The target was the heme NO-binding domain-containing protein from Haliscomenobacter sp.

Target sequence: MKGIIFTHFFEMVETEFGDETVEILIDSTETSTKGVYTSAGNYPPQDIFNLVTSLSQISQLPQAALYRHFGKYLFAGLYSNYSIFPPKALKNSFSFLDSLNDYIHSDVYKLYPDAELPHFSTQYRDEQKMVLVYQSNRRMSDLAFGLIEGCLAHFGEKASIEVEFLKEDGSEVLFTIKLNSGEN

Starting minibinder sequence: LKYNFSEEERAEAFRYVVDKFFEFRALDLSVKDVFDFIVRTFTDPRELELFIEAFKEVNDRFFYADLADV

Predicted complex (target, then binder):
Amino acid sequence: MKGIIFTHFFEMVETEFGDETVEILIDSTETSTKGVYTSAGNYPPQDIFNLVTSLSQISQLPQAALYRHFGKYLFAGLYSNYSIFPPKALKNSFSFLDSLNDYIHSDVYKLYPDAELPHFSTQYRDEQKMVLVYQSNRRMSDLAFGLIEGCLAHFGEKASIEVEFLKEDGSEVLFTIKLNSGEN
Amino acid sequence: LKYNFSEEERAEAFRYVVDKFFEFRALDLSVKDVFDFIVRTFTDPRELELFIEAFKEVNDRFFYADLADV
Repeated sequence: MKGIIFTHFFEMVETEFGDETVEILIDSTETSTKGVYTSAGNYPPQDIFNLVTSLSQISQLPQAALYRHFGKYLFAGLYSNYSIFPPKALKNSFSFLDSLNDYIHSDVYKLYPDAELPHFSTQYRDEQKMVLVYQSNRRMSDLAFGLIEGCLAHFGEKASIEVEFLKEDGSEVLFTIKLNSGEN
Repeated sequence: LKYNFSEEERAEAFRYVVDKFFEFRALDLSVKDVFDFIVRTFTDPRELELFIEAFKEVNDRFFYADLADV
């Protein structure tokens, strides 16, 4: 998992839970780095699982809710990092989510050292409905859910999102996104 | 675009900018810092246009690459 994911996680915790909670997480959580992450680094995904487990205990919030919230935060944060030239003008979330797989196979992606990346595949799409399959060894479907919510919020779209586990271990999950009628 | 660029010129510019994105990230510098560096480095109008267009393309691809890690 890229270090930029962890730096955004700690920014979220600092902003929404305070500096004291960041210190408690670092002191109480078993991680590969003792809470020291660089954006260019590559780190075990287990570190994020341990951090969210500790944050859930400290905050008394469910892990699923924390992952979904982080996904929304992360979309906005990553978009902001590249906003000097807004990434290709996509008109809506469905166009953006369709494009995500195309960029996973891009020349820049071949230069990244991590081969364990998640895969999104579009199973169905029309003007009101999109069906995606999420496939990942990391089993982070709650984070992916939050990412989709963050994408919808970015485009000012409201939708229902339904989740179906195609495999019990969460390595393959179906997302069904239905846009609410009459939204601009 | 004001100028026409060969495939070779675009490929060389693309690789140069990709290398700068990785280099600046390793120094904990921002994507904006890469842009500012390009603008300061390439003073010839034709070269500047080439590397700004390469920057826009690389910027898009790094955004999706970071999202794909989720």

All structures were modelled, and every binding effect was predicted from those models, not measured.

## Trial 1: A68V

A68V, in the binder's third helix, was predicted to be tolerated, with no real change from the starting design, which remained the template. Alanine had touched the target's I104 and Y109, whereas valine touched only I104. The extra hydrophobic bulk apparently found nothing more to fill.

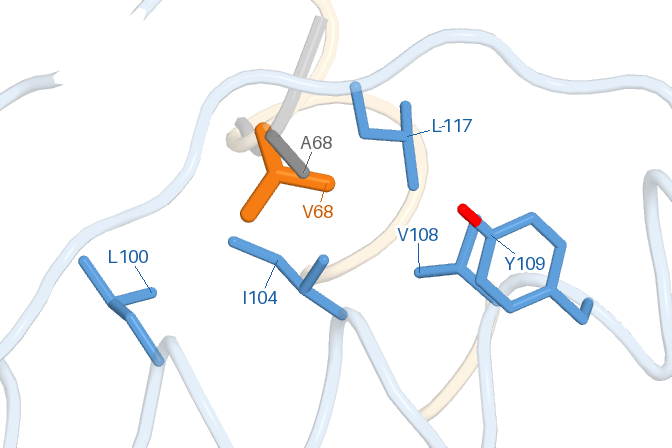
A68V near the target's I104 and Y109, with the old side chain gray, the new one orange and target residues blue. Throughout, dashed lines are the polar contacts of just the one model drawn; the description keeps to bonds found in a majority of the models.

## Trial 2: D60A/R61H

D60A/R61H, also in helix 3, scored level with the template and was not kept. A60 still touched the target's P87 but lost aspartate's hydrogen bond to the K88 backbone. H61 gave up the target's V108, reached D107 and L111, and made a backbone hydrogen bond with Y103. These changes may have cancelled out.

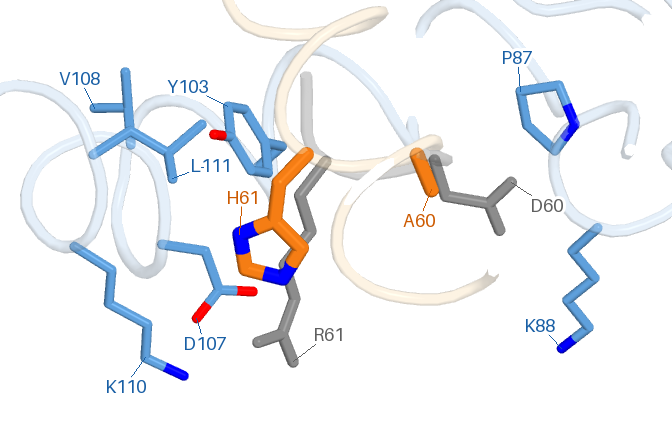
D60A/R61H with the target's P87, K88, Y103, D107 and L111.

## Trial 3: N59F/L67F

N59F/L67F, in helix 3, gave a predicted loss and was dropped. The binder could no longer be placed reliably, so the new contacts were unknown. N59 had hydrogen-bonded to the backbone of the target's Y82 and F85, which a phenylalanine side chain cannot do. L67 had sat among the target's F75, L78, F96 and L147, where a ring might be cramped. Either mutation could have been responsible.

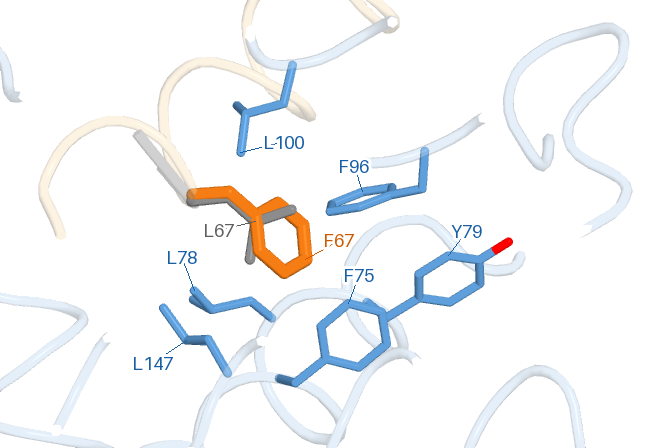
L67F among the target's F75, L78, F96 and L147.

## Trial 4: R25M/K56M

The R25M/K56M variant was a poorer predicted binder, and the template stood. Its position on the target was too uncertain to read contacts from. R25, in helix 1, had lain against the target's S39 and A40 and hydrogen-bonded to Y82 and Y112, while K56, in helix 3, had only rested on F85. Losing arginine's hydrogen bonds was a plausible cause, though neither mutation was tested alone.

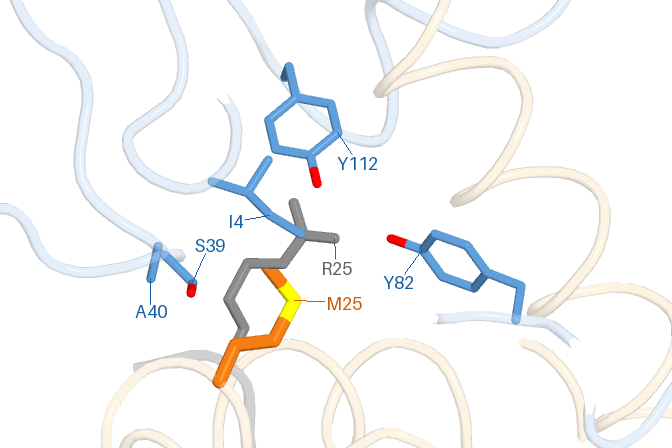
R25M beside the target's S39, A40, Y82 and Y112.

## Trial 5: K56T

K56T made no appreciable predicted difference and was not adopted. Threonine leaned on the target's F85 as lysine had, suggesting that this contact needed neither a long side chain nor a positive charge.

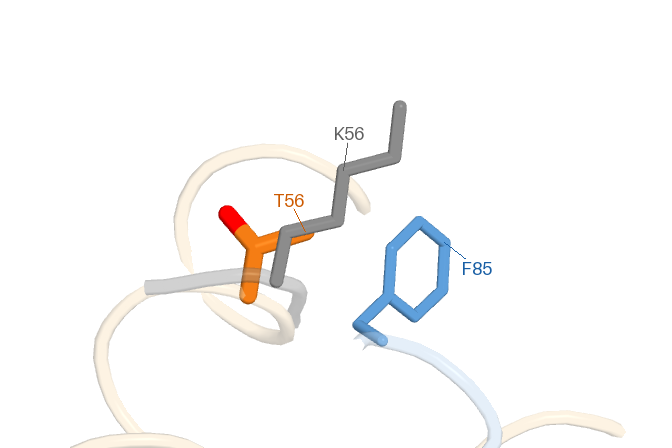
K56T next to the target's F85.

## Trial 6: D60Y

D60Y was predicted to be tolerated but offered no advantage, so the template was unchanged. Tyrosine retained contact with the target's P87 and K88 but lacked the hydrogen bond to the K88 backbone. The ring's larger surface may have just compensated for it.

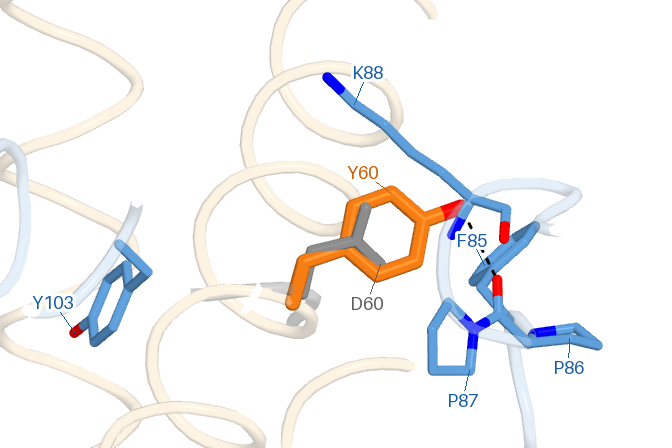
D60Y near the target's P87, K88 and Y103.

## Trial 7: D60T

D60T brought a large predicted gain and became the template. Threonine preserved aspartate's contacts with the target's P87 and K88, including the hydrogen bond to the K88 backbone, and also reached Y103. Its hydroxyl and methyl groups probably suited a site offering both a polar backbone and an aromatic ring. Removing the charge seemed insufficient by itself, since the alanine and tyrosine variants had done so without benefit.

The binder's R61 also formed a salt bridge with the target's D107. That bridge had appeared in trials 1, 5 and 6 with no gain, making it an unlikely explanation.

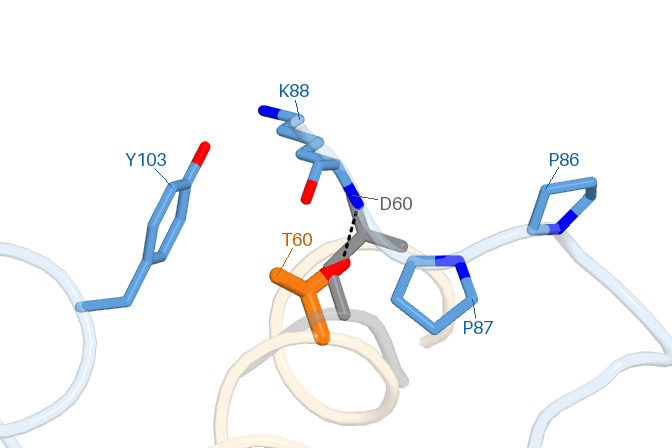
D60T with the target's P87, K88 and Y103.

## Trial 8: D28E

D28E, in the loop after helix 1, was predicted to be advantageous and joined D60T in the template. Aspartate had only grazed the target's S39, but glutamate hydrogen-bonded to both its side chain and its backbone. The extra methylene presumably brought the same carboxylate within reach.

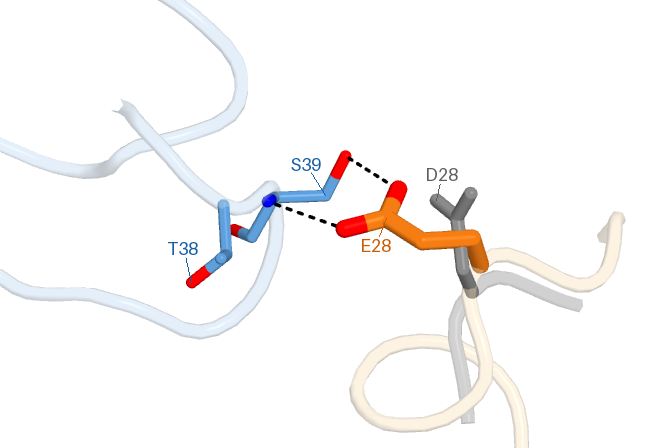
D28E beside the target's T38 and S39.

## Trial 9: F14Y/R61E

F14Y/R61E scored above the template, and both mutations were carried forward. In helix 1, F14 had by then no consistent target contact, and Y14 only brushed the target's K110 and L111. At binder position 61, arginine had paired with the target's D107 while lying near the like-charged K110. Glutamate reversed this, pairing with K110 while lying against D107. Each arrangement mixed attraction with repulsion, so the contacts did not clearly explain the gain, and neither mutation could be credited alone.

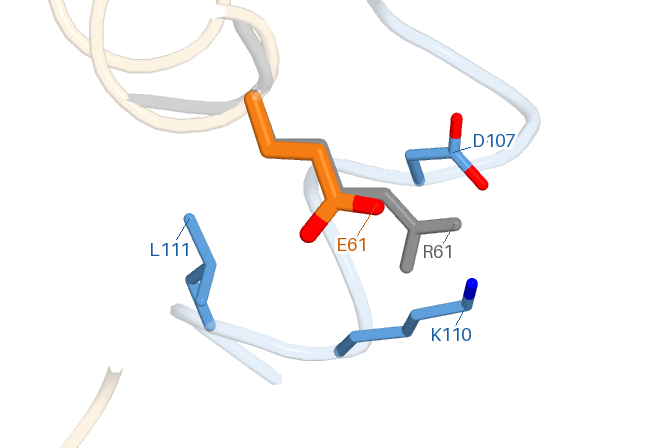
R61E with the target's D107, K110 and L111.

## Trial 10: L67V

L67V was predicted to be severely damaging and was discarded. Leucine had nestled against the target's L78, F96 and L147. Valine kept the latter two and met L100, but no longer reached L78. The shorter side chain probably underfilled this hydrophobic pocket, and its β-branching is also less favorable in a helix.

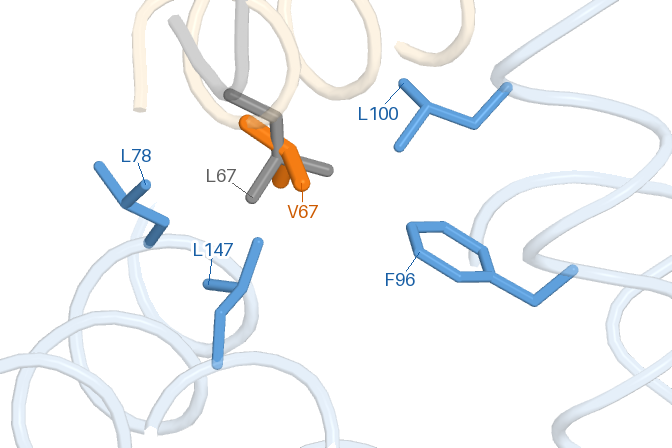
L67V among the target's L78, F96, L100 and L147.

## Trial 11: F63Y

F63Y, in helix 3, scored far below the template and was not kept. Phenylalanine had been surrounded by the target's L78, Y79, Y82, P87, L90 and F96. Tyrosine lost L90, and its hydroxyl gained no hydrogen bond to the target. The binder's T60 also lost its hold on the target's K88 and Y103. Burying an unpaired polar group was probably costly and may have displaced this part of the helix.

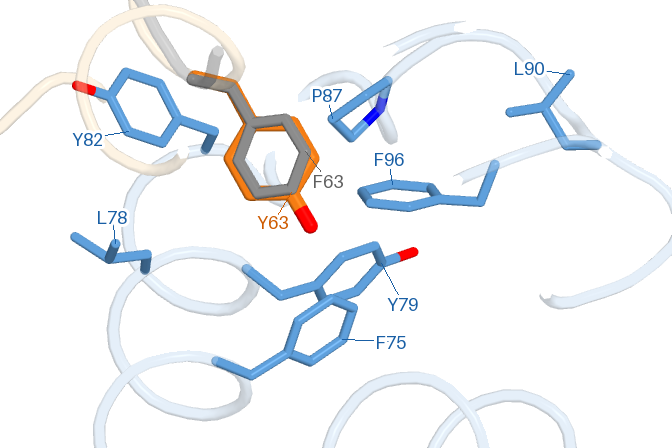
F63Y among the target's L78, Y79, Y82, P87, L90 and F96.

## Trial 12: F21M

F21M, in helix 1, produced a predicted loss, so phenylalanine stayed. Both residues made only glancing contact with the target's Y82, and the direct contacts did not explain the result. The binder's T60 did slip from the target's K88 and Y103, so the ring may have helped indirectly by holding the binder's helices in position.

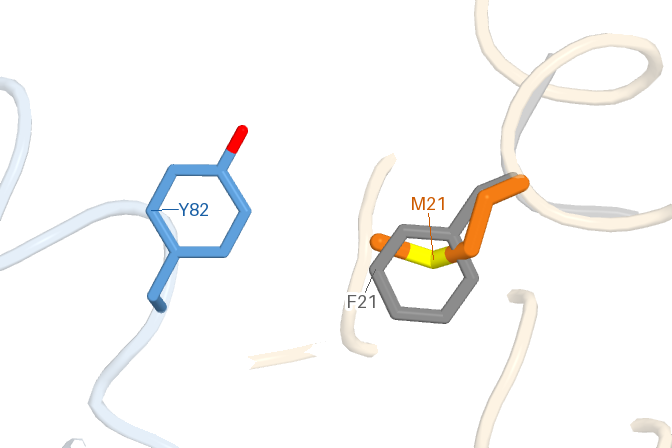
F21M near the target's Y82.

## Trial 13: L67W

With L67W the design was a much poorer predicted binder, and leucine was retained. Tryptophan kept leucine's partners on the target and added F75 and L100. However, the binder's T60 and Y64 both lost their hydrogen bonds to the target's K88 backbone. The bulky indole may have pushed the helix out of place. Together with L67V, this suggested a pocket with a narrow size preference, where touching more residues did not mean fitting better.

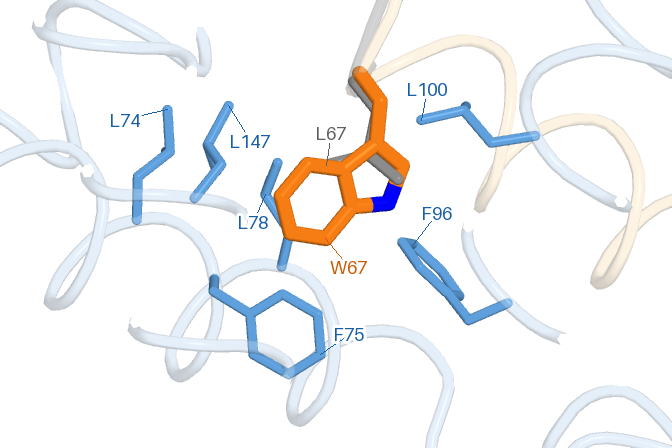
L67W among the target's F75, L78, F96, L100 and L147.

## Trial 14: E28Q

E28Q was predicted to be damaging and was dropped. Glutamate's hydrogen bonds to the target's S39 disappeared, leaving glutamine in faint contact with T38. Glutamine has similar length but is neutral and a weaker acceptor, while the earlier aspartate had the charge but was shorter. The site thus appeared to reward reach and a carboxylate together.

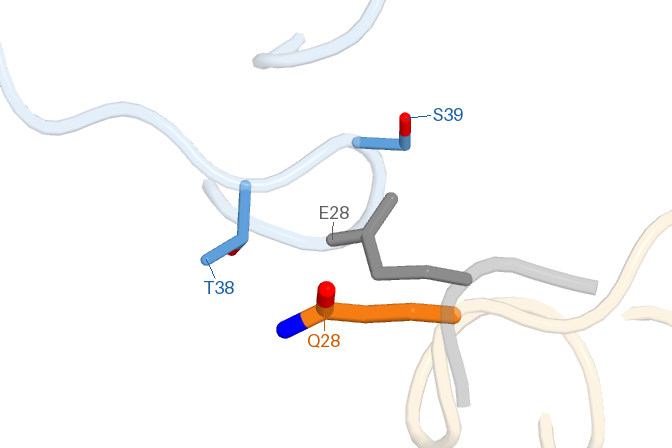
E28Q beside the target's T38 and S39.

## Trial 15: N59R

A large predicted loss followed N59R, and the template kept asparagine. Arginine still hydrogen-bonded to the backbone of the target's Y82 and F85, and lay more closely against F85. Meanwhile, the neighboring binder residue T60 lost its hydrogen bond to the target's K88 and its contact with Y103. Fitting a long side chain into a space that suited a short one may have disturbed the surrounding interface.

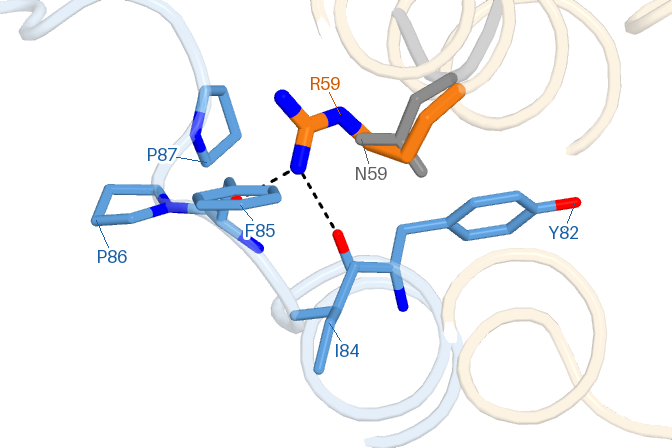
N59R with the target's Y82, I84, F85 and P87.

## Trial 16: D69R

D69R, at the end of helix 3, scored well below the template, a large loss, and was not adopted. Aspartate had formed salt bridges with the target's K2 and R138, made hydrogen bonds with both involving backbone atoms, and touched M1 and I5. Arginine abandoned that site for the target's Y109, Y112 and L117, hydrogen-bonding to the backbone of the tyrosines. It was probably repelled by the positive charges that had held aspartate, and its new contacts did not make up the difference.

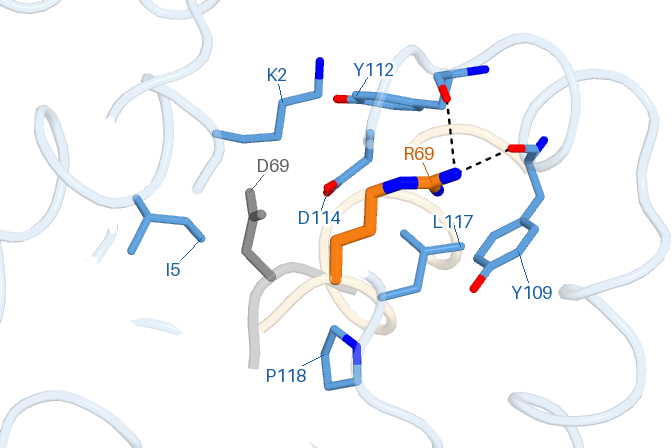
D69R with the target's K2, I5, Y109, Y112 and L117.

## Trial 17: F22K/N59Q

F22K/N59Q was predicted to be strongly damaging, and neither mutation was kept. In helix 1, F22 had covered the target's L111 and Y112, whereas lysine only skimmed L111. Q59 reproduced asparagine's hydrogen bonds to the backbone of the target's Y82 and F85, but the binder's T60 again lost its bond to K88, as with N59R. The lost aromatic contact, the longer side chain at 59, or both could have caused the drop.

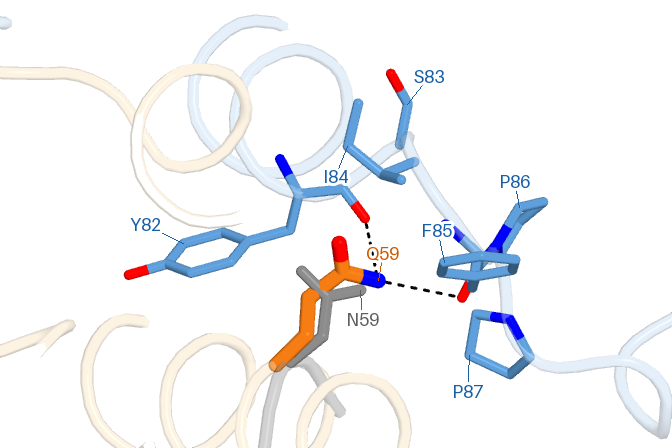
N59Q near the target's Y82, I84 and F85.

## What the target wants from a binder

The best design was the template from trial 9, carrying F14Y/D28E/D60T/R61E. It was a far better predicted binder than the starting design, and its interface was modelled with confidence.

Final sequence: LKYNFSEEERAEAYRYVVDKFFEFRALELSVKDVFDFIVRTFTDPRELELFIEAFKEVNTEFFYADLADV

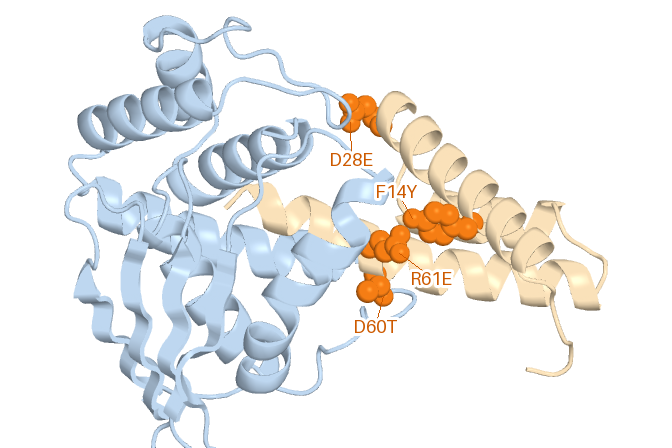
The final complex, with the target pale blue, the binder pale orange and the side chains that differ from the start as orange spheres.

Helix 3 carried most of the interface. The predictions favored closely fitting hydrophobic residues at its center: phenylalanine at binder position 63 and leucine at 67, both against the target's L78 and F96. The binder's F62, Y64 and V70 extended this surface, and F35 and F55 covered the target's I84 and F85, though none of these was varied.

Around that core, the predictions favored polar side chains of the right length and charge. These were asparagine at binder position 59 for the backbone of the target's Y82 and F85, threonine at 60 for K88 and Y103, glutamate at 28 for S39, and aspartate at 69 for K2 and R138. The binder's F21 was preferred to methionine. F22 and R25 seemed worth keeping, and Y14 with E61 was favored as a pair, although each was changed only alongside another mutation. Positions 56 and 68 accepted the small residues tried there without benefit.

The predictions argued against a hydroxyl on the ring at 63, a smaller or much larger residue at 67, a long side chain at 59, a neutral amide at 28 and a positive charge at 69. Extra contacts were no guide to a better predicted binder, particularly when they came at the cost of nearby hydrogen bonds to the target's K88 backbone.